Interviewer: The target is a transcriptional repressor from a Chloroflexota bacterium, possibly just one domain of it.

Target sequence: MHHYVKSSNEMLRKRGYRLTPQRHMILSVIQEADGHLSIDQITQRVQERNPYVSLSTVYRTLELLRELGLVREVHLPGEQPHYEAVEGTAHHHLVCRRCRTVIHLDDTLLGNLNEKLQNQYHFHGLTLDLVAAGYCDACWKTLQAE

Starting binder: NEREAKERGLLAYIRQMQRQGREIEREDLREIREARRAGDREDFRRALRIYRYDLEEYRLNRGDLLRQLRRIRAQ

The predicted pose of the binder on its target:
């Protein structure tokens, strides 16, 4: 945790932004989560630490952190966006349409998709962010029994 | 009473936020001056962006707190 926060502060300075105490606290809330959080969930956790921080402040800070690549927006079908800390390569997700469970995919699961896209379509500098919607095993079995 | 306690707590927080804002502004202005002195145009633009963003955030946060204070006092 402390090493990750320290690395994020260095990234902010390299991009010409300062990690103020408020920005650091909001980033820490996201970094400490297992998985991703909606803006309402982030705001709730932030307000548990500092009740005077508004939703608009959280939103503005999230936009800054997203522009700097420290958090990423996770698009879930049928839901408001969620946010997660950037810990490395691009993240890919499976979403259950019924229970809304999200499974994080290892980037190695996609194999050499970047290379294939570059070779076949001659695109360069690709950024992949895949979300696949379906049904988890439990929900699928429930739907089959109905 | 509870209204007076809420007012005192909010006022103390506003004073703390103002102290932090002054410290942040001083550091941002120092970085602008250093970038100008070095003649580094990219650093200068970045330092200005930091200052403008920090100042706008401070103004918005202060406005929210002052509105909260006014609501408490009007009760």
């Amino acid at each position: 945790m402390h090493h990750y926060v320290k690395s994020s502060n260095e990234m902010l300075r390299k991009r010409g932004y300062r990690l103020t105490p408020q920005r650091h606290m909001i980033l820490s809330v996201i970094q400490e989560a297992d998985g991703h959080l909606s803006i309402d969930q982030i705001t709730q956790r932030v307000q548990e630490r500092n009740p005077y921080v508004s939703l608009s402040t959280v939103y503005r800070t999230l936009e800054l952190l997203r522009e700097l690549g420290l958090v990423r927006e996770v698009h879930l079908p049928g839901e408001q966006p969620h946010y997660e800390a950037v810990e490395g390569t691009a993240h890919h997700h499976l979403v259950c349409r019924r229970c809304r469970t999200v499974i994080h995919l290892d980037d190695t699961l996609l194999g050499n998709l970047n290379e294939k896209l570059q070779n076949q379509y001659h695109f360069h500098g690709l950024t992949l962010d895949l979300v696949a919607a379906g049904y988890c095993d439990a929900c699928w079995k429930t739907l089959q029994a109905e | 009473n509870e209204r007076e306690a809420k007012e005192r707590g909010l006022l103390a927080y506003i004073r703390q936020m103002q102290r932090q804002g002054r410290e942040i502004e001083r550091e941002d202005l120092r970085e602008i001056r250093e970038a100008r002195r070095a003649g580094d145009r990219e650093d200068f633009r970045r330092a200005l962006r930091i200052y403008r963003y920090d100042l706008e955030e401070y103004r918005l946060n202060r406005g929210d707190l002052l509105r909260q204070l006014r609501r408490i006092r009007a009760q």

Designer: All structures and outcomes here are a model's predictions, and none has been tested in the laboratory.

Interviewer: What does E27D+E57A do to the starting binder?

Designer: It is expected to hurt badly. The binder's E27 forms a salt bridge with target R18, while its E57 pairs with target R23 and hydrogen-bonds to Q22. Aspartate has less reach and alanine has no charge, so both pairings may suffer, but the model cannot place this design reliably.

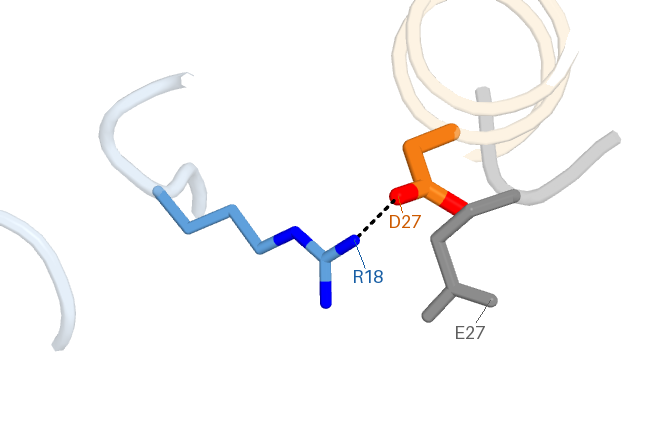
E27D beside target R18, with the old side chain in gray, the new one in orange and target residues in blue. Dashes in these pictures mark polar contacts in a single prediction; the description keeps to bonds found in a majority of the models.

Interviewer: What about R49L+E57N?

Designer: By the model, it is about as likely to bind as the start, which remains the template for further replacements. N57 gives up the salt bridge and only grazes target Q22 and T57. Position 49 goes from brushing target R15 to resting against E67, and binder E56 now meets target R60. These gains may offset the loss, so the bridge seems dispensable in this setting.

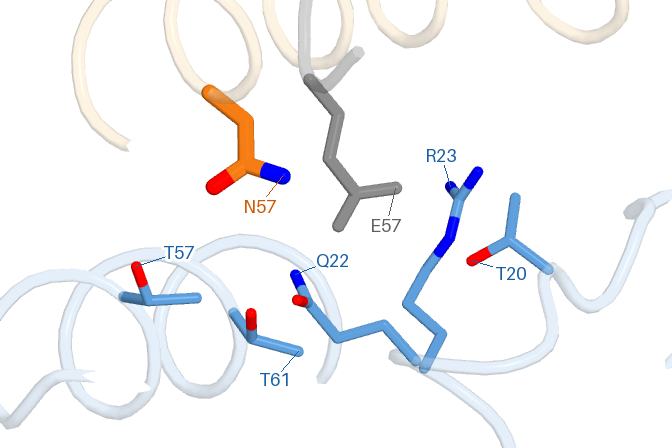
E57N with target T20, Q22, R23, T57 and T61.

Interviewer: And E27I+E31Y?

Designer: This design is less likely to bind, by the model, and has no dependable pose. Both glutamates pair with target R18 in the template. Neutral replacements probably leave that arginine with too little opposing charge.

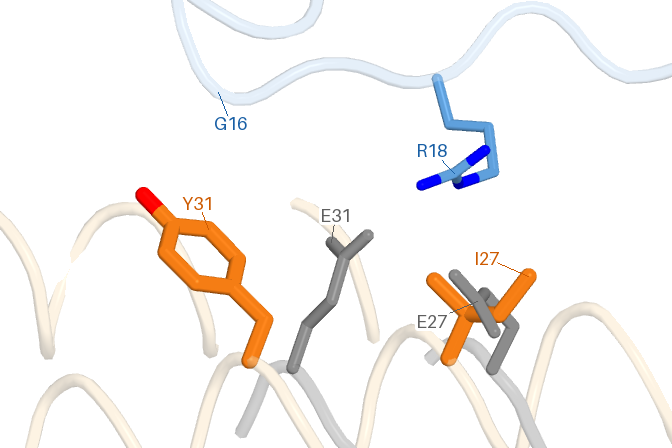
E27I+E31Y near target G16 and R18.

Interviewer: How does Y53F+E57R fare?

Designer: Its predicted chance of binding drops sharply, and its placement is uncertain. Binder Y53, which lies against target R23 and L64, loses only a hydroxyl. Position 57 turns positive beside target R23, so repulsion is a plausible cause, though the replacements are not separated.

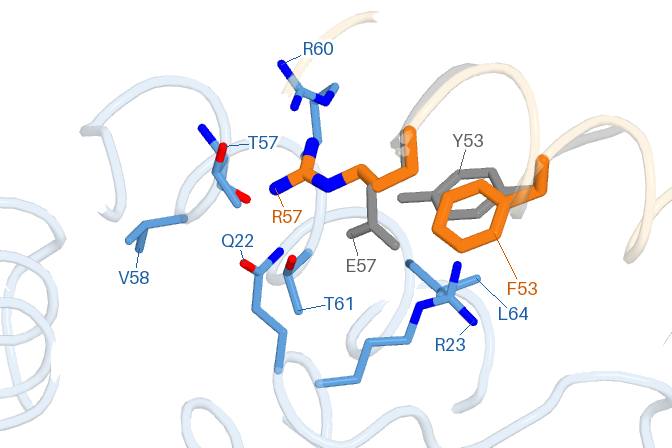
Y53F+E57R laid onto the template's pose, with target residues including Q22, R23 and R60.

Interviewer: What happens with N1S+D54T?

Designer: The model makes it much more likely to bind, and it becomes the template. Position 1, in a loop, has no lasting target contact either way. Position 54, in the second helix, trades a salt bridge with target R23 for a light touch on R18. Meanwhile, binder Q20 settles against target P21, binder I24 moves from target T20 to R18, and binder E57 hydrogen-bonds to target T20. That resettling may explain the gain, but neither replacement appears alone.

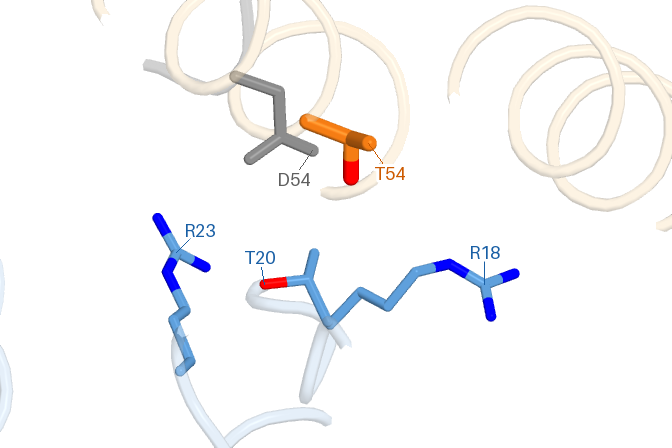
D54T with target R18, T20 and R23.

Interviewer: What does I50V+L60Q do to that template?

Designer: The pair is expected to hurt. V50 still sits against the target's loop at G16 and Y17, and Q60 still lies along target R60. With the same partners before and after, the contacts do not explain the decline.

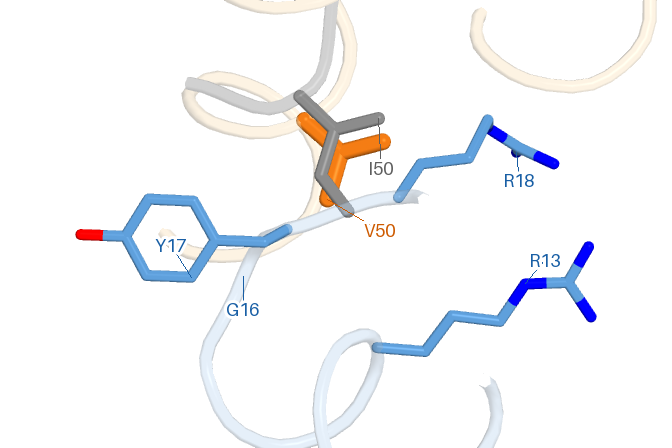
I50V with target R13, G16, Y17 and R18.

Interviewer: And R49Q+I50S?

Designer: Binding becomes less likely, by the model. Q49 hydrogen-bonds to target Y17, where the arginine only skimmed R15 and G16, and S50 hydrogen-bonds to the backbone of target G16. However, the isoleucine's packing is gone, as is that of binder E57 on target T20. Hydrogen bonds must compete with water, so they may be poor compensation.

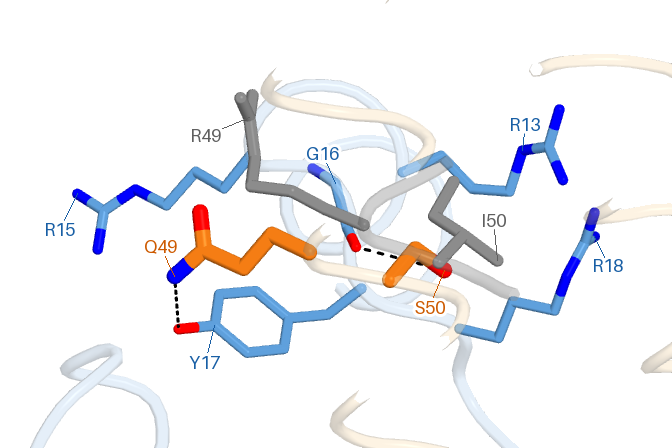
R49Q+I50S beside target R13, R15, G16, Y17 and R18.

Interviewer: What comes of E31Y+D64N?

Designer: A large setback is predicted, and the binder shifts on the target. E31's salt bridges with target R13 and R18 give way to tyrosine packing along R15, G16 and Y17. D64 hydrogen-bonds to target S54, S56 and T57 and pairs with R60, whereas N64 stays against S54 but bonds to the backbone of Y52. Binder D28 also lets go of target R18. The two acids may help hold the binder in register.

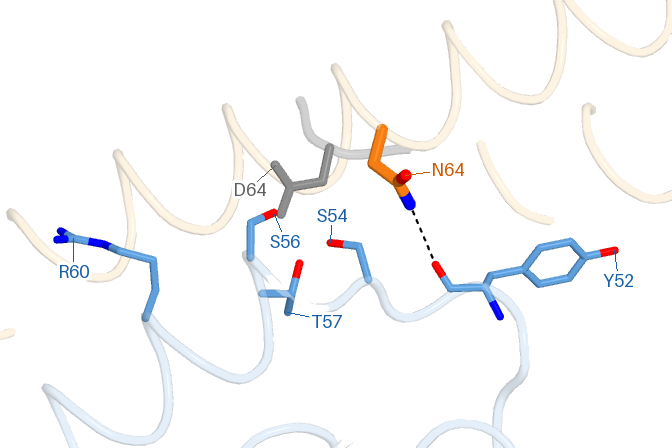
D64N with target Y52, S54, S56, T57 and R60.

Interviewer: How about G9I+Y53W?

Designer: This is expected to hurt a great deal, and no trustworthy pose emerges. In the template, binder G9 just reaches target Y52, and binder Y53 rests on target Y17. Both replacements add bulk, so crowding is possible.

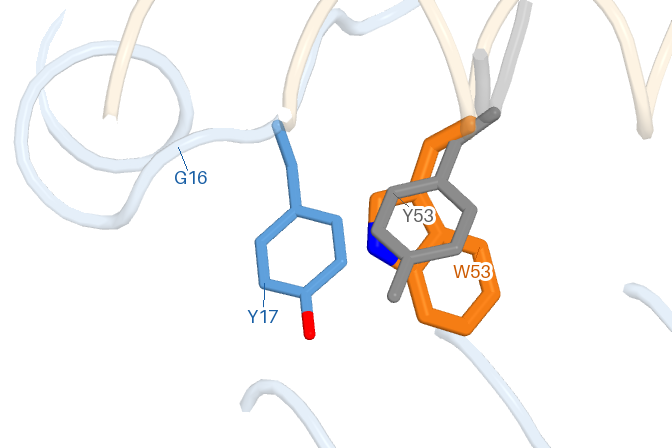
Y53W near target G16 and Y17.

Interviewer: What about R49D+E57D?

Designer: The design is far less likely to bind, by the model, which cannot position it with confidence. Binder R49 makes only glancing contact, but E57 reaches target T20 and R23. Aspartate keeps the charge on a shorter arm, which may fit poorly, though the charge reversal at 49 could also contribute.

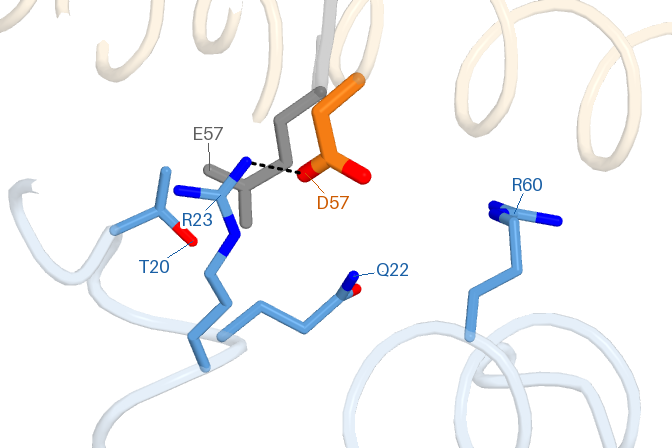
E57D with target T20, Q22, R23 and R60.

Interviewer: What does N61Y+R62H give?

Designer: It is expected to help greatly, and both replacements join the template. N61 hydrogen-bonds to target Q22, T57 and R60. Y61 instead packs against target T20, Q22 and T57 and hydrogen-bonds to T20. Binder E57 leaves target T20 and gains a salt bridge with R60, while binder Y58 comes to rest on target T20. The new ring plausibly fills space that asparagine cannot. Position 62 has no lasting target contact either way, though its contribution cannot be excluded.

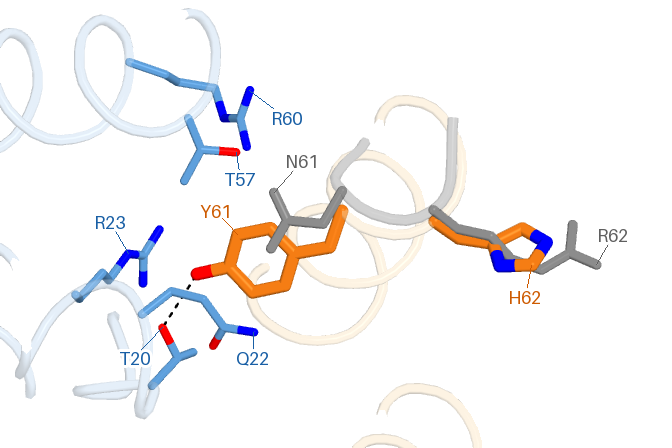
N61Y+R62H with target T20, Q22, R23, T57 and R60.

Interviewer: From there, how does E57D+Q68V do?

Designer: The model rates binding much less likely. D57 keeps the salt bridge to target R23 but loses the one to R60, which binder D64 picks up. V68 cannot make glutamine's hydrogen bond to the backbone of target Y52, and only brushes S54. Binder Y61 also stops packing on target T20. Reach may matter at both positions.

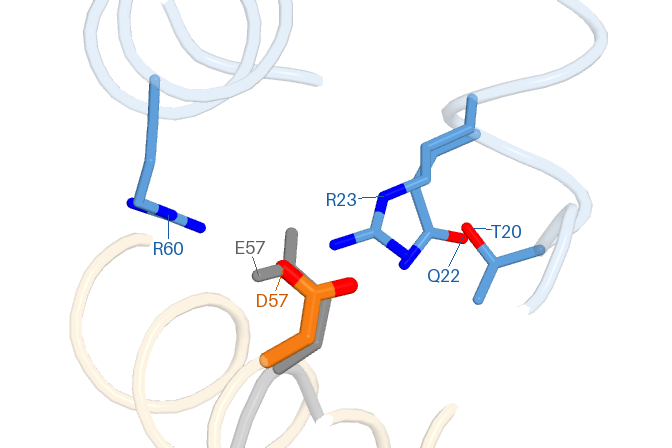
E57D with target T20, Q22, R23 and R60.

Interviewer: And I24E+D64N?

Designer: They are expected to hurt severely, and the pose is unreliable. Binder I24 lies against target R18, so glutamate swaps a greasy contact for a charge close to the binder's own acids. Asparagine removes the charge that D64 presents to the hydroxyls of target S54 and T57. Either could be responsible.

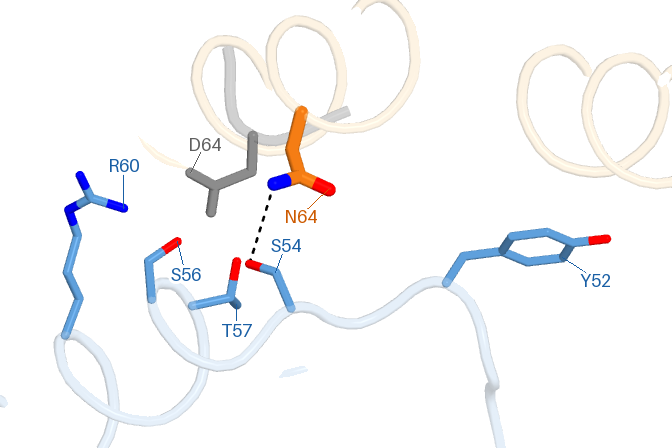
D64N with target Y52, S54, S56, T57 and R60.

Interviewer: What happens with M17F+E31V?

Designer: The predicted likelihood of binding falls steeply. F17 rests on target Q22 just as methionine does, but V31 loses the salt bridges to target R13 and R18 and finds no steady partner. Binder E57 also parts from target R60. The missing acid at 31 is the likelier cause.

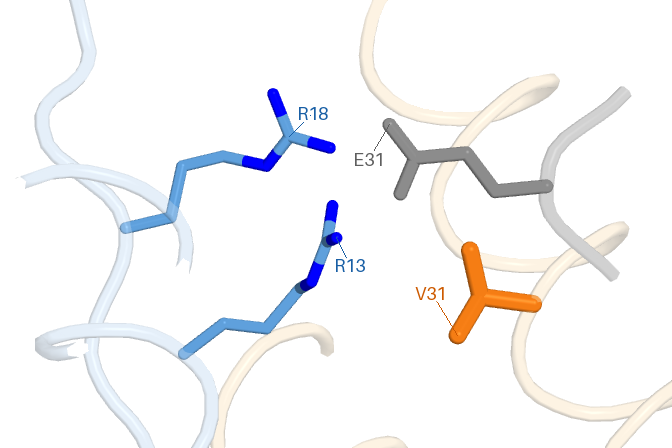
E31V with target R13 and R18.

Interviewer: How about Q20R+E31Q?

Designer: By the model, this design is much less likely to bind, with no convincing pose. Glutamine keeps E31's shape without its charge, and arginine replaces binder Q20 against target P21. Both make the binder more positive, which probably suits this arginine-rich surface poorly.

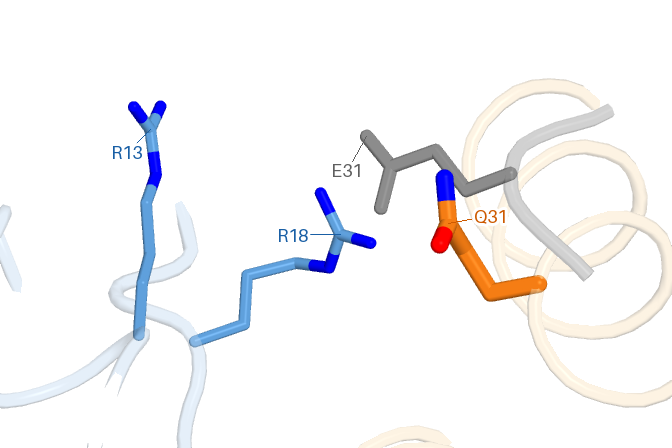
E31Q with target R13 and R18.

Interviewer: What does I50M+E57D do?

Designer: It is expected to hurt. Methionine extends the packing at position 50 from target G16 to Y17 and R18. But D57 again loses target R60, and binder Y61 again loses its packing on target T20. That repeat suggests the shorter acid disturbs this patch.

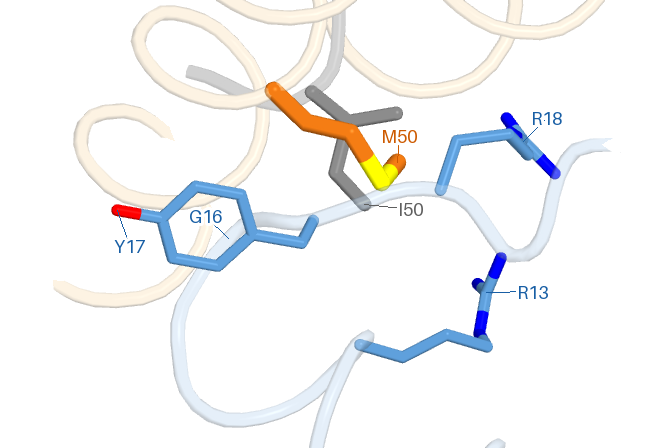
I50M with target R13, G16, Y17 and R18.

Interviewer: And L60V+D64G?

Designer: Binding is far less likely, by the model, and the placement is doubtful. Valine has less reach than the leucine lying along target R60, and glycine removes the side chain that hydrogen-bonds to target S54 and T57. Both also favor helices less, so the binder's second helix may suffer.

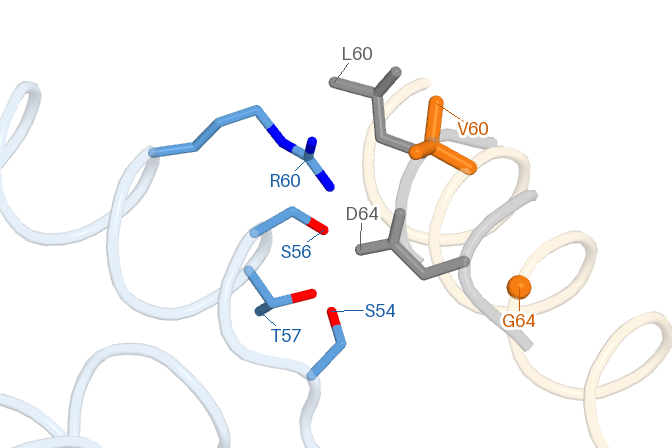
L60V+D64G with target S54, S56, T57 and R60.

Interviewer: What about L10W+Q20W?

Designer: The pair is expected to do major harm, and the model settles on no credible pose. Binder L10 sits against target Y52 and binder Q20 against target P21. Tryptophan may be too bulky at one or both sites.

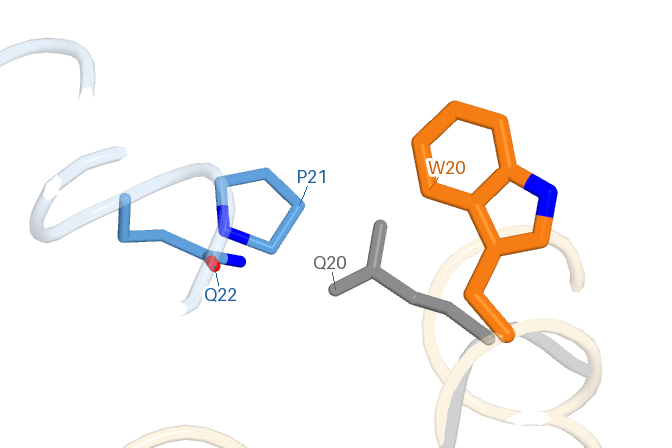
Q20W laid onto the template's pose, with target P21 and Q22.

Interviewer: Which design is best overall?

Designer: The one carrying N1S+D54T+N61Y+R62H. By the model, it is much more likely to bind than the start, and its interface is confidently predicted.

Final sequence: SEREAKERGLLAYIRQMQRQGREIEREDLREIREARRAGDREDFRRALRIYRYTLEEYRLYHGDLLRQLRRIRAQ

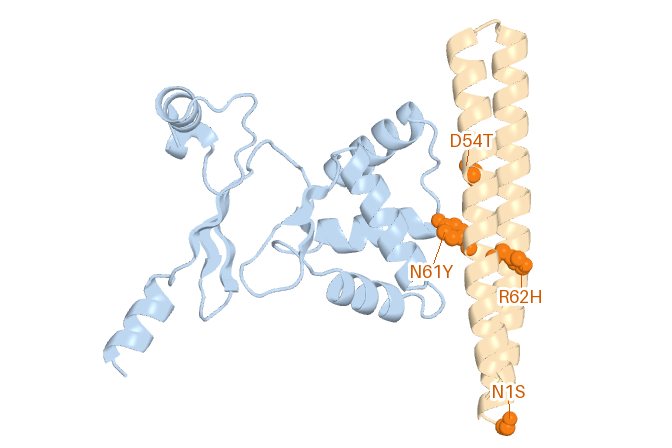
The whole final complex, with the target in pale blue, the binder in pale orange and the side chains that differ from the start as orange spheres.

Interviewer: What does this target want from a binder?

Designer: The predictions favor acids facing its arginines. On the first helix, binder E27, D28 and E31 surround target R18, with E31 also reaching R13. On the second, binder E57 spans target R23 and R60, and binder D64 hydrogen-bonds to target S54 and T57. Not every salt bridge is needed, since the best design has threonine at 54, and asparagine at 57 is tolerated alongside R49L.

Between the charges, the predictions favor close packing: binder Y61 over target T20, Q22 and T57, binder I50 and Y53 on the target's G16 and Y17, and binder I24 and L60 along target R18 and R60. Binder L10, Y13 and Q68 hold target Y52 through packing and a hydrogen bond to its backbone.

They argue against removing the charge at binder positions 31 or 64, putting aspartate or arginine at 57, and introducing tryptophan at 10, 20 or 53. Because the replacements all come in pairs, the patterns that recur deserve the most trust.